# Side chains at the surface of an IS200-like transposase domain

A lone phenylalanine, set in a loop, is the only aromatic residue in a site rich in lysine and arginine. That site belongs to our target, the transposase IS200-like domain-containing protein from Microscilla, and its partner here is a 72-residue minibinder.

Target sequence: MENNSKKFYERRSIRLPDYDYTQESLYYITLCCQHRLKLFGEVVNSELMPNAAGKMVEEEWKALTTRFPEIRLHAYVVMPNHFHAIVEMCSTEQMDSKNEKSPTLGNVIAGFKSIVTVNYIRGVKELGWQPFDKKVWQRNYWEHIIRNDQAYQKITDYIIENPIYWKEDDLYT

Starting binder: DENDDSFMTEEELEALVTAIMEYRGGQKAIEMEKNFNFIFSRAYKAATYSGLSADEITDLIWDLLDELEEEQ

A model of the two together, with the target as the first chain:
Amino acid sequence: MENNSKKFYERRSIRLPDYDYTQESLYYITLCCQHRLKLFGEVVNSELMPNAAGKMVEEEWKALTTRFPEIRLHAYVVMPNHFHAIVEMCSTEQMDSKNEKSPTLGNVIAGFKSIVTVNYIRGVKELGWQPFDKKVWQRNYWEHIIRNDQAYQKITDYIIENPIYWKEDDLYT
Amino acid sequence: DENDDSFMTEEELEALVTAIMEYRGGQKAIEMEKNFNFIFSRAYKAATYSGLSADEITDLIWDLLDELEEEQ
């Protein structure tokens, strides 16, 4: 009985059987809202309830693969005052001297933070979204290279379960 | 050689400058183009020649807007 639930759940989230971790191209990232403002929604009874801004953040994250075909998106979560994701940087070598526009993780995240800021400002002015003081995002972002299947599984589970443990999160406000 | 600024397009920088100017407010429509050109030119040069990150560019935009308000 419980095995069916665990099998289905684990099958959706657990493995990269053909991924070579020595490539060091699989990153766990965290972006935080300035002042830990809860701009993107709330958690109610351990359930994530994104607002319109939070839905915009998700849509812009998913749209990144159109702008940056070199990336693959894994698990992510839009929390009320922060964002976690796993992102894979693929094939960066193929765009070296010919194009000289080979994106780094920093470039991808900068683009994401920028477009979210632009769209959030529009939301404040046109849709009554919660105002912020100067910046949506804290400066910089946190990143960690995922080096094996055990780490990948633990971080994926953490991302998926983040709303359940929101009150215990260091970023809880 | 591929710094963060080479992958923020001119269009993306334009949108960011415009949005922050609109958010701050206080600019008359007739002054918007002149002030935009001043801020965008400085931000573009900083991104291109000084290697400032996107976060540092955002801070620069706010600082320039403060300067424009204080000097006039």

All structures here are predicted, and every change in binding is a model's judgment of them, with nothing measured. Each step alters the parent, meaning the best design so far, and is compared with it.

## 1. Y23R

With Y23R, the design ranks far lower. The tyrosine, on binder helix 1, lies against target I121, V124 and F132 and hydrogen-bonds to the F132 backbone. The arginine variant cannot be placed reliably on the target, perhaps because a flexible cation is a poor substitute for a ring on this nonpolar patch.

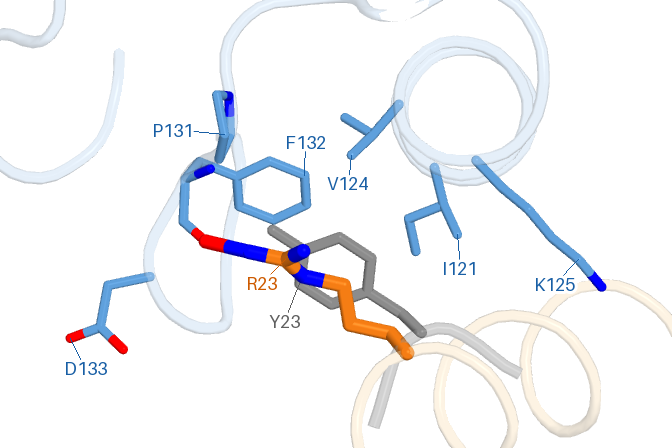
Y23R near target I121, V124 and F132, with the old side chain gray, the new one orange and target residues blue. Each close-up shows one of several predicted models, with close polar atoms joined by dashes; the text counts only contacts that most of the models share.

## 2. Y23F

Y23F is computed to be strongly unfavorable. Phenylalanine keeps the ring and lacks only the hydroxyl, yet the binding geometry again becomes uncertain. This suggests that the hydrogen bond to the backbone of target F132 helps fix helix 1 in place.

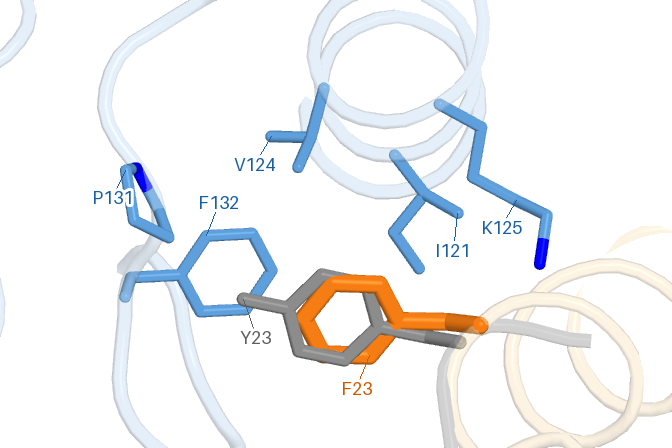
Y23F beside target I121, V124 and F132.

## 3. E56F

After E56F, the modelled interaction gets weaker. The glutamate on binder helix 3 forms a salt bridge with target R139, whereas the phenylalanine only grazes that residue. The rigid ring apparently supplies little in place of the contact it removes.

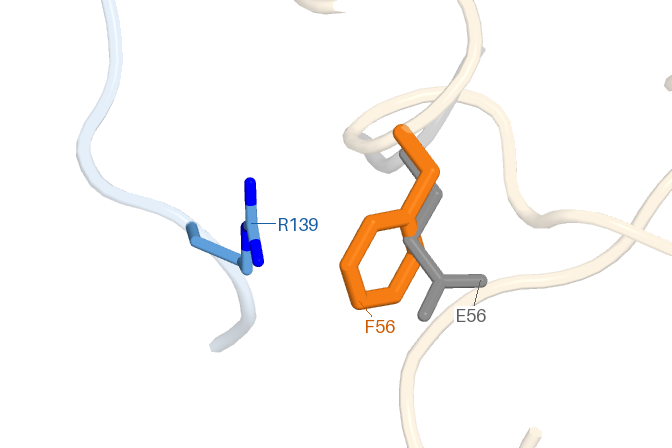
E56F with target R139.

## 4. M8L

Predicted affinity is higher with M8L. In the binder's N-terminal loop, methionine only brushes target S114, while leucine settles against target A110. A branched nonpolar side chain may fit this helix surface better, although the pose also shifts and binder F7 loses its packing with target N107. The variant becomes the parent.

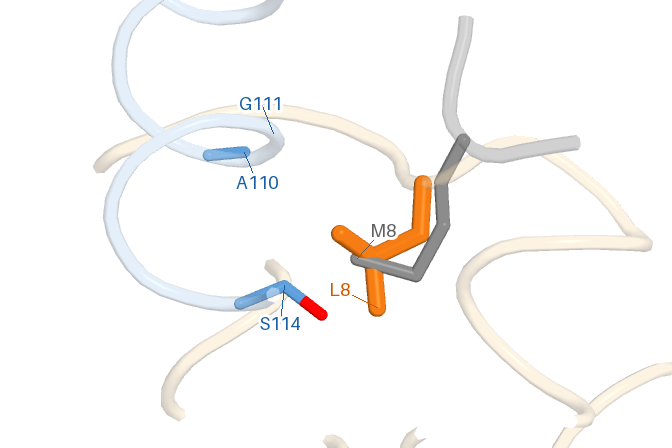
M8L near target A110, G111 and S114.

## 5. E56L

E56L leaves the ranking essentially unchanged. Leucine gives up the salt bridge to target R139 but still rests against that side chain. Set beside E56F, this suggests that staying in contact matters more here than the charge. The parent keeps E56.

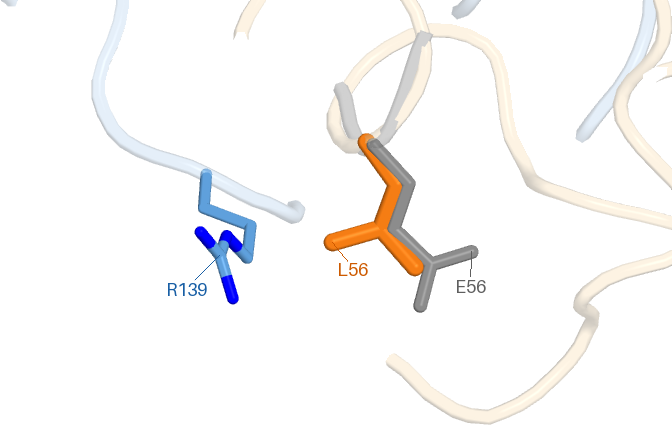
E56L with target R139.

## 6. D1E

The substitution D1E is computed to be unfavorable. At the binder's N-terminus, aspartate has a marginal contact with target Y141, and glutamate has no lasting partner. Binder L8 meanwhile gains contact with target S114. These small differences do not explain the result.

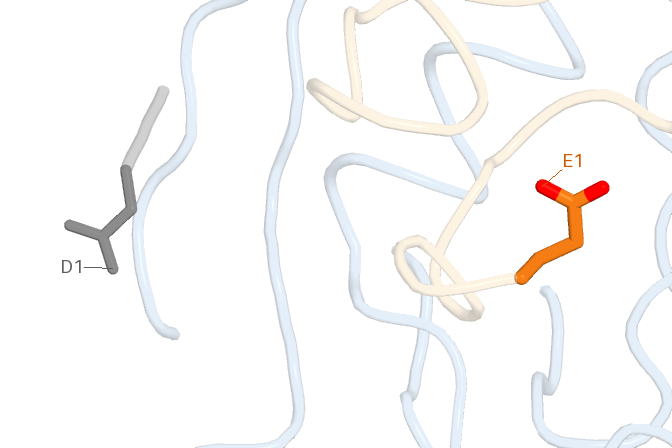
D1E, with the old binder laid onto the new pose and no target residue near enough to draw.

## 7. D5S+T58R

With D5S+T58R, predicted affinity is much lower. In the binder loop, S5 loses the faint contact that aspartate makes with target G106. On helix 3, R58 lies against target K135 as threonine does, but brings a positive charge close to both that lysine and target K113. Repulsion is a plausible cause, though the two substitutions cannot be separated.

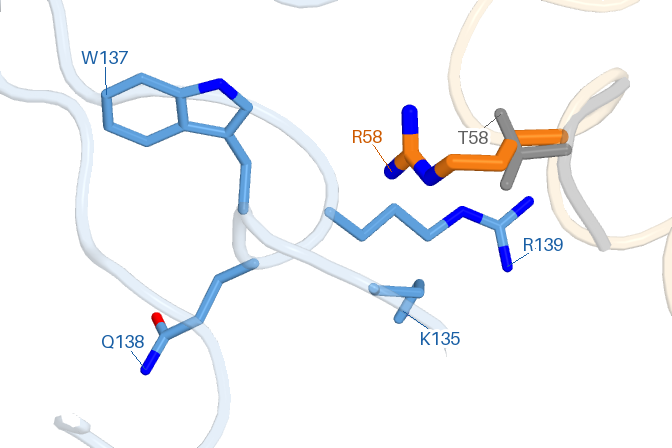
T58R near target K135, Q138 and R139.

## 8. W62D

W62D ranks below the parent. The tryptophan on binder helix 3 leans on target K134 and hydrogen-bonds to its backbone. Aspartate scarcely reaches target K134 and K135, and binder E22 loses its packing with target K125. Opposite charge alone seems unable to replace the indole's broad surface and hydrogen-bond donor.

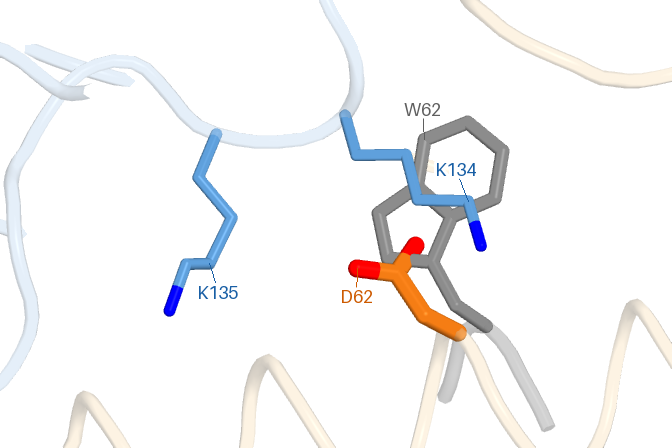
W62D with target K134 and K135.

## 9. A19I

A19I makes the modelled interaction much weaker. The alanine on binder helix 1 nestles against target V118 and I121, and with isoleucine no dependable arrangement of the complex emerges. The likely reading is that the two helices approach too closely to admit a larger side chain.

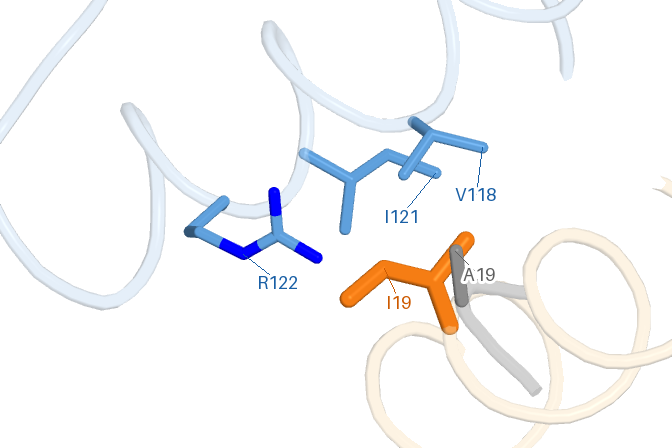
A19I facing target V118, I121 and R122.

## 10. A54Y

With A54Y, the design ranks higher. Alanine on binder helix 3 reaches only target A110. Tyrosine spreads across target A110, K113 and S114 and hydrogen-bonds to T117, apparently filling unused space with a ring and a well-placed hydroxyl. Elsewhere, binder L8 gains packing with target S114, and binder L16 with target V118. Y54 joins L8 in the parent.

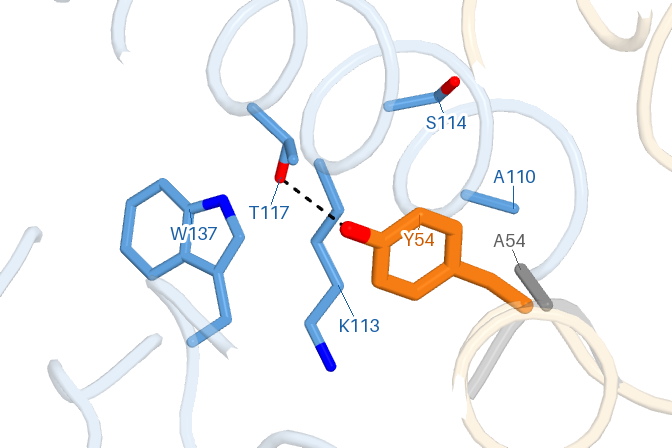
A54Y among target A110, K113, S114 and T117.

## 11. N3I+A19N

The pair N3I+A19N is computed to be unfavorable. Binder loop position 3 has no persistent target partner with either residue. On helix 1, N19 keeps alanine's contact with target I121 but loses V118. A larger, polar group may fit poorly here, although an effect of N3I cannot be excluded.

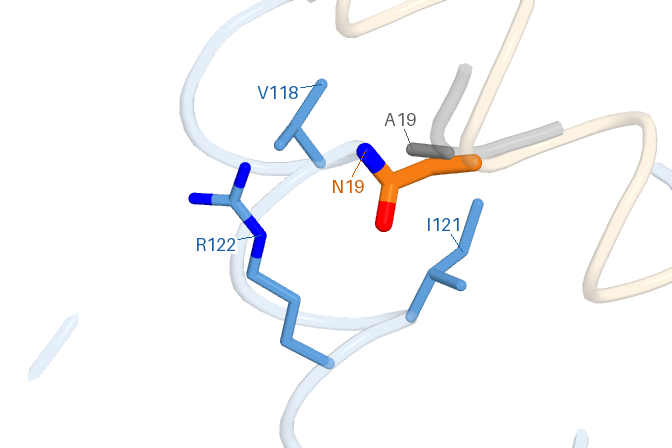
A19N near target V118, I121 and R122.

## 12. Y54R

For Y54R, predicted affinity is far lower. Arginine retains the tyrosine's packing with target A110 and K113, and hydrogen-bonds to S114, T117 and the K113 backbone. However, it places a positive charge beside that lysine, and binder L8 and L16 lose their packing with target S114 and V118, respectively. The repulsion and lost packing probably outweigh the added hydrogen bonds.

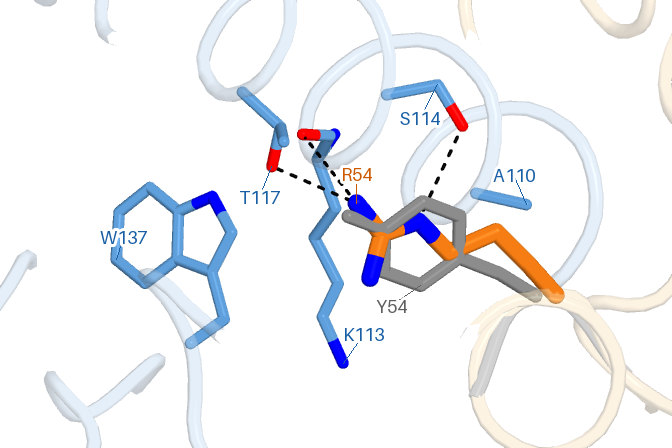
Y54R among target A110, K113, S114 and T117.

## 13. A19L

A19L ranks far below the parent. Leucine contacts target I121 and R122, giving up the alanine's contact with V118. Every replacement tried at binder position 19 is larger than alanine and comes with a poorer prediction, which points to limited room whatever the polarity.

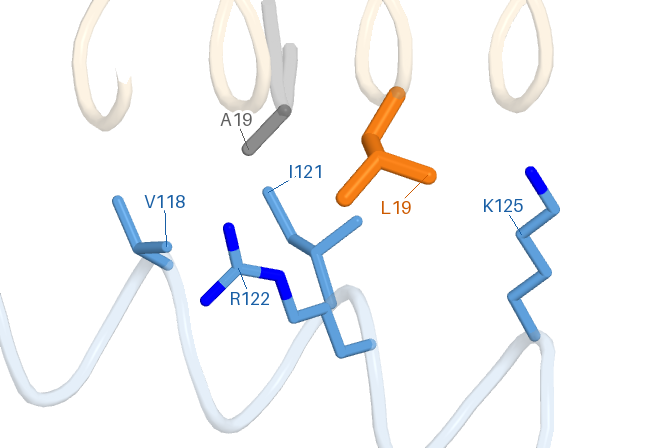
A19L near target V118, I121 and R122.

## 14. N3F+D55V

Under N3F+D55V, the modelled interaction gets much weaker. On binder helix 3, D55 forms a salt bridge with target K113, hydrogen-bonds to the N140 backbone and touches R139. Valine offers only packing with target K135 and R139. In the binder loop, F3 meets target E143 and makes a backbone hydrogen bond with Y141, where asparagine has no regular contact.

Binder S6 gains a hydrogen bond to target N107, and binder Y54 reaches target W137. Against this, binder L16 loses target V118, and binder D59 its salt bridge to target R139. Removing the aspartate's polar network is the likelier cause, but neither substitution is tested alone.

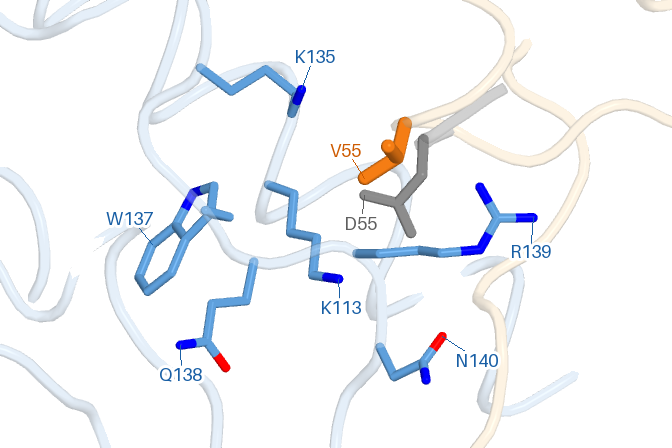
D55V near target K113, K135, R139 and N140.

## 15. E12K

E12K is computed to be highly unfavorable. The glutamate on binder helix 1 forms a salt bridge with target R67. Lysine still lies alongside that arginine, so the penalty probably comes from turning attraction into repulsion.

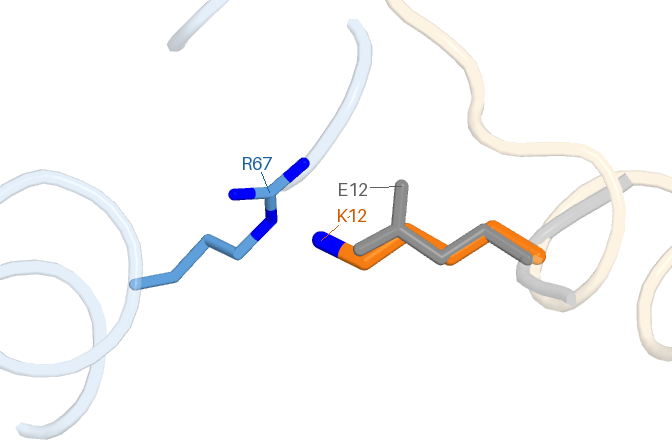
E12K with target R67.

## 16. E22F+W62R

With E22F+W62R, the design ranks much lower. In the parent, E22 on helix 1 packs and pairs its charge with target K125, while W62 on helix 3 rests on target K134 and hydrogen-bonds to its backbone. The variant has no trustworthy docked structure, so its contacts cannot be read and either substitution could be responsible.

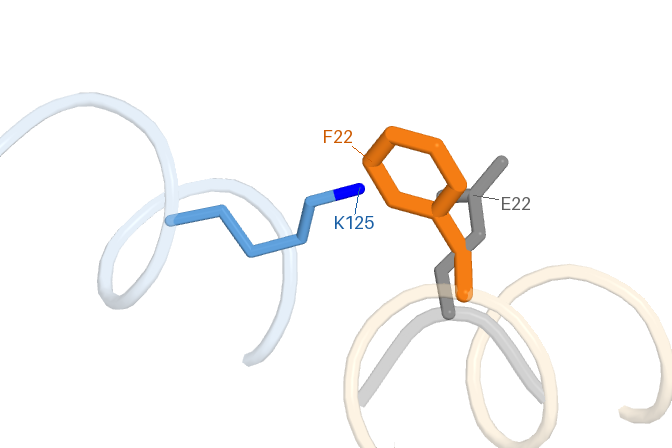
E22F with target K125, the variant laid onto the earlier design's pose.

## 17. F7P+T58E

F7P+T58E makes the modelled interaction stronger. In the binder loop, phenylalanine only skims target R67 and N107, whereas proline sits against A110 and may stiffen the loop. On helix 3, E58 keeps threonine's contact with target K135. Its negative charge may suit the basic surroundings, although no new salt bridge appears there and binder E56 loses its own with target R139. Neither substitution can be credited alone, and both are carried forward.

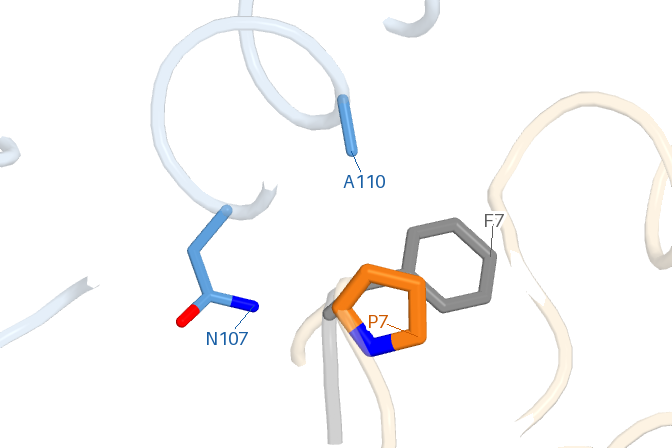
F7P near target N107 and A110.

## What this target wants

The best design combines F7P, M8L, A54Y and T58E. It ranks far above the starting binder, and its interface is predicted with confidence.

Final binder: DENDDSPLTEEELEALVTAIMEYRGGQKAIEMEKNFNFIFSRAYKAATYSGLSYDEIEDLIWDLLDELEEEQ

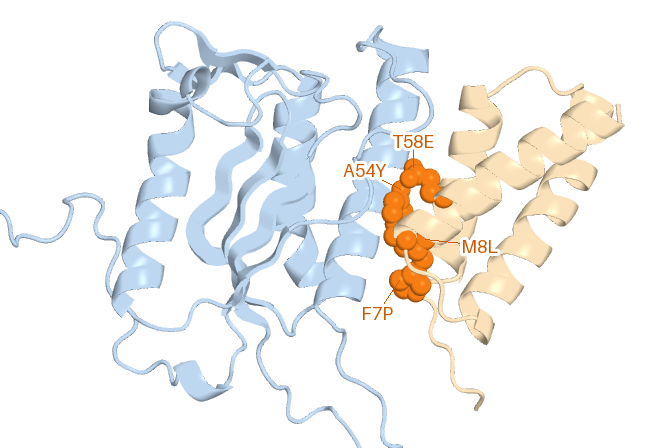
The whole final complex, with the target pale blue, the binder pale orange and side chains that differ from the start as orange spheres.

The predictions favor close packing along the target helix that runs from A110 to V124. Binder L8 and Y54 cover target A110 and S114, with the tyrosine also hydrogen-bonding to T117, while binder A15, L16 and a small A19 meet target V118. Two more aromatic side chains appear to anchor the binder through backbone hydrogen bonds: Y23 at target F132 and W62 at target K134.

Around this core, the predictions favor acidic partners for the target's basic residues. Binder E12 pairs with target R67, binder D55 with target K113, binder D59 with target K135 and R139, and binder D5 with target K101. Binder P7 and E58 are supported only as a pair, and position 56 tolerates leucine but not phenylalanine.

The modelled results argue against enlarging binder A19, removing the Y23 hydroxyl or trading W62 for a short acid. They also disfavor positive charge at binder positions 12 and 54, and probably at 58, where it faces the target's own arginine and lysine side chains.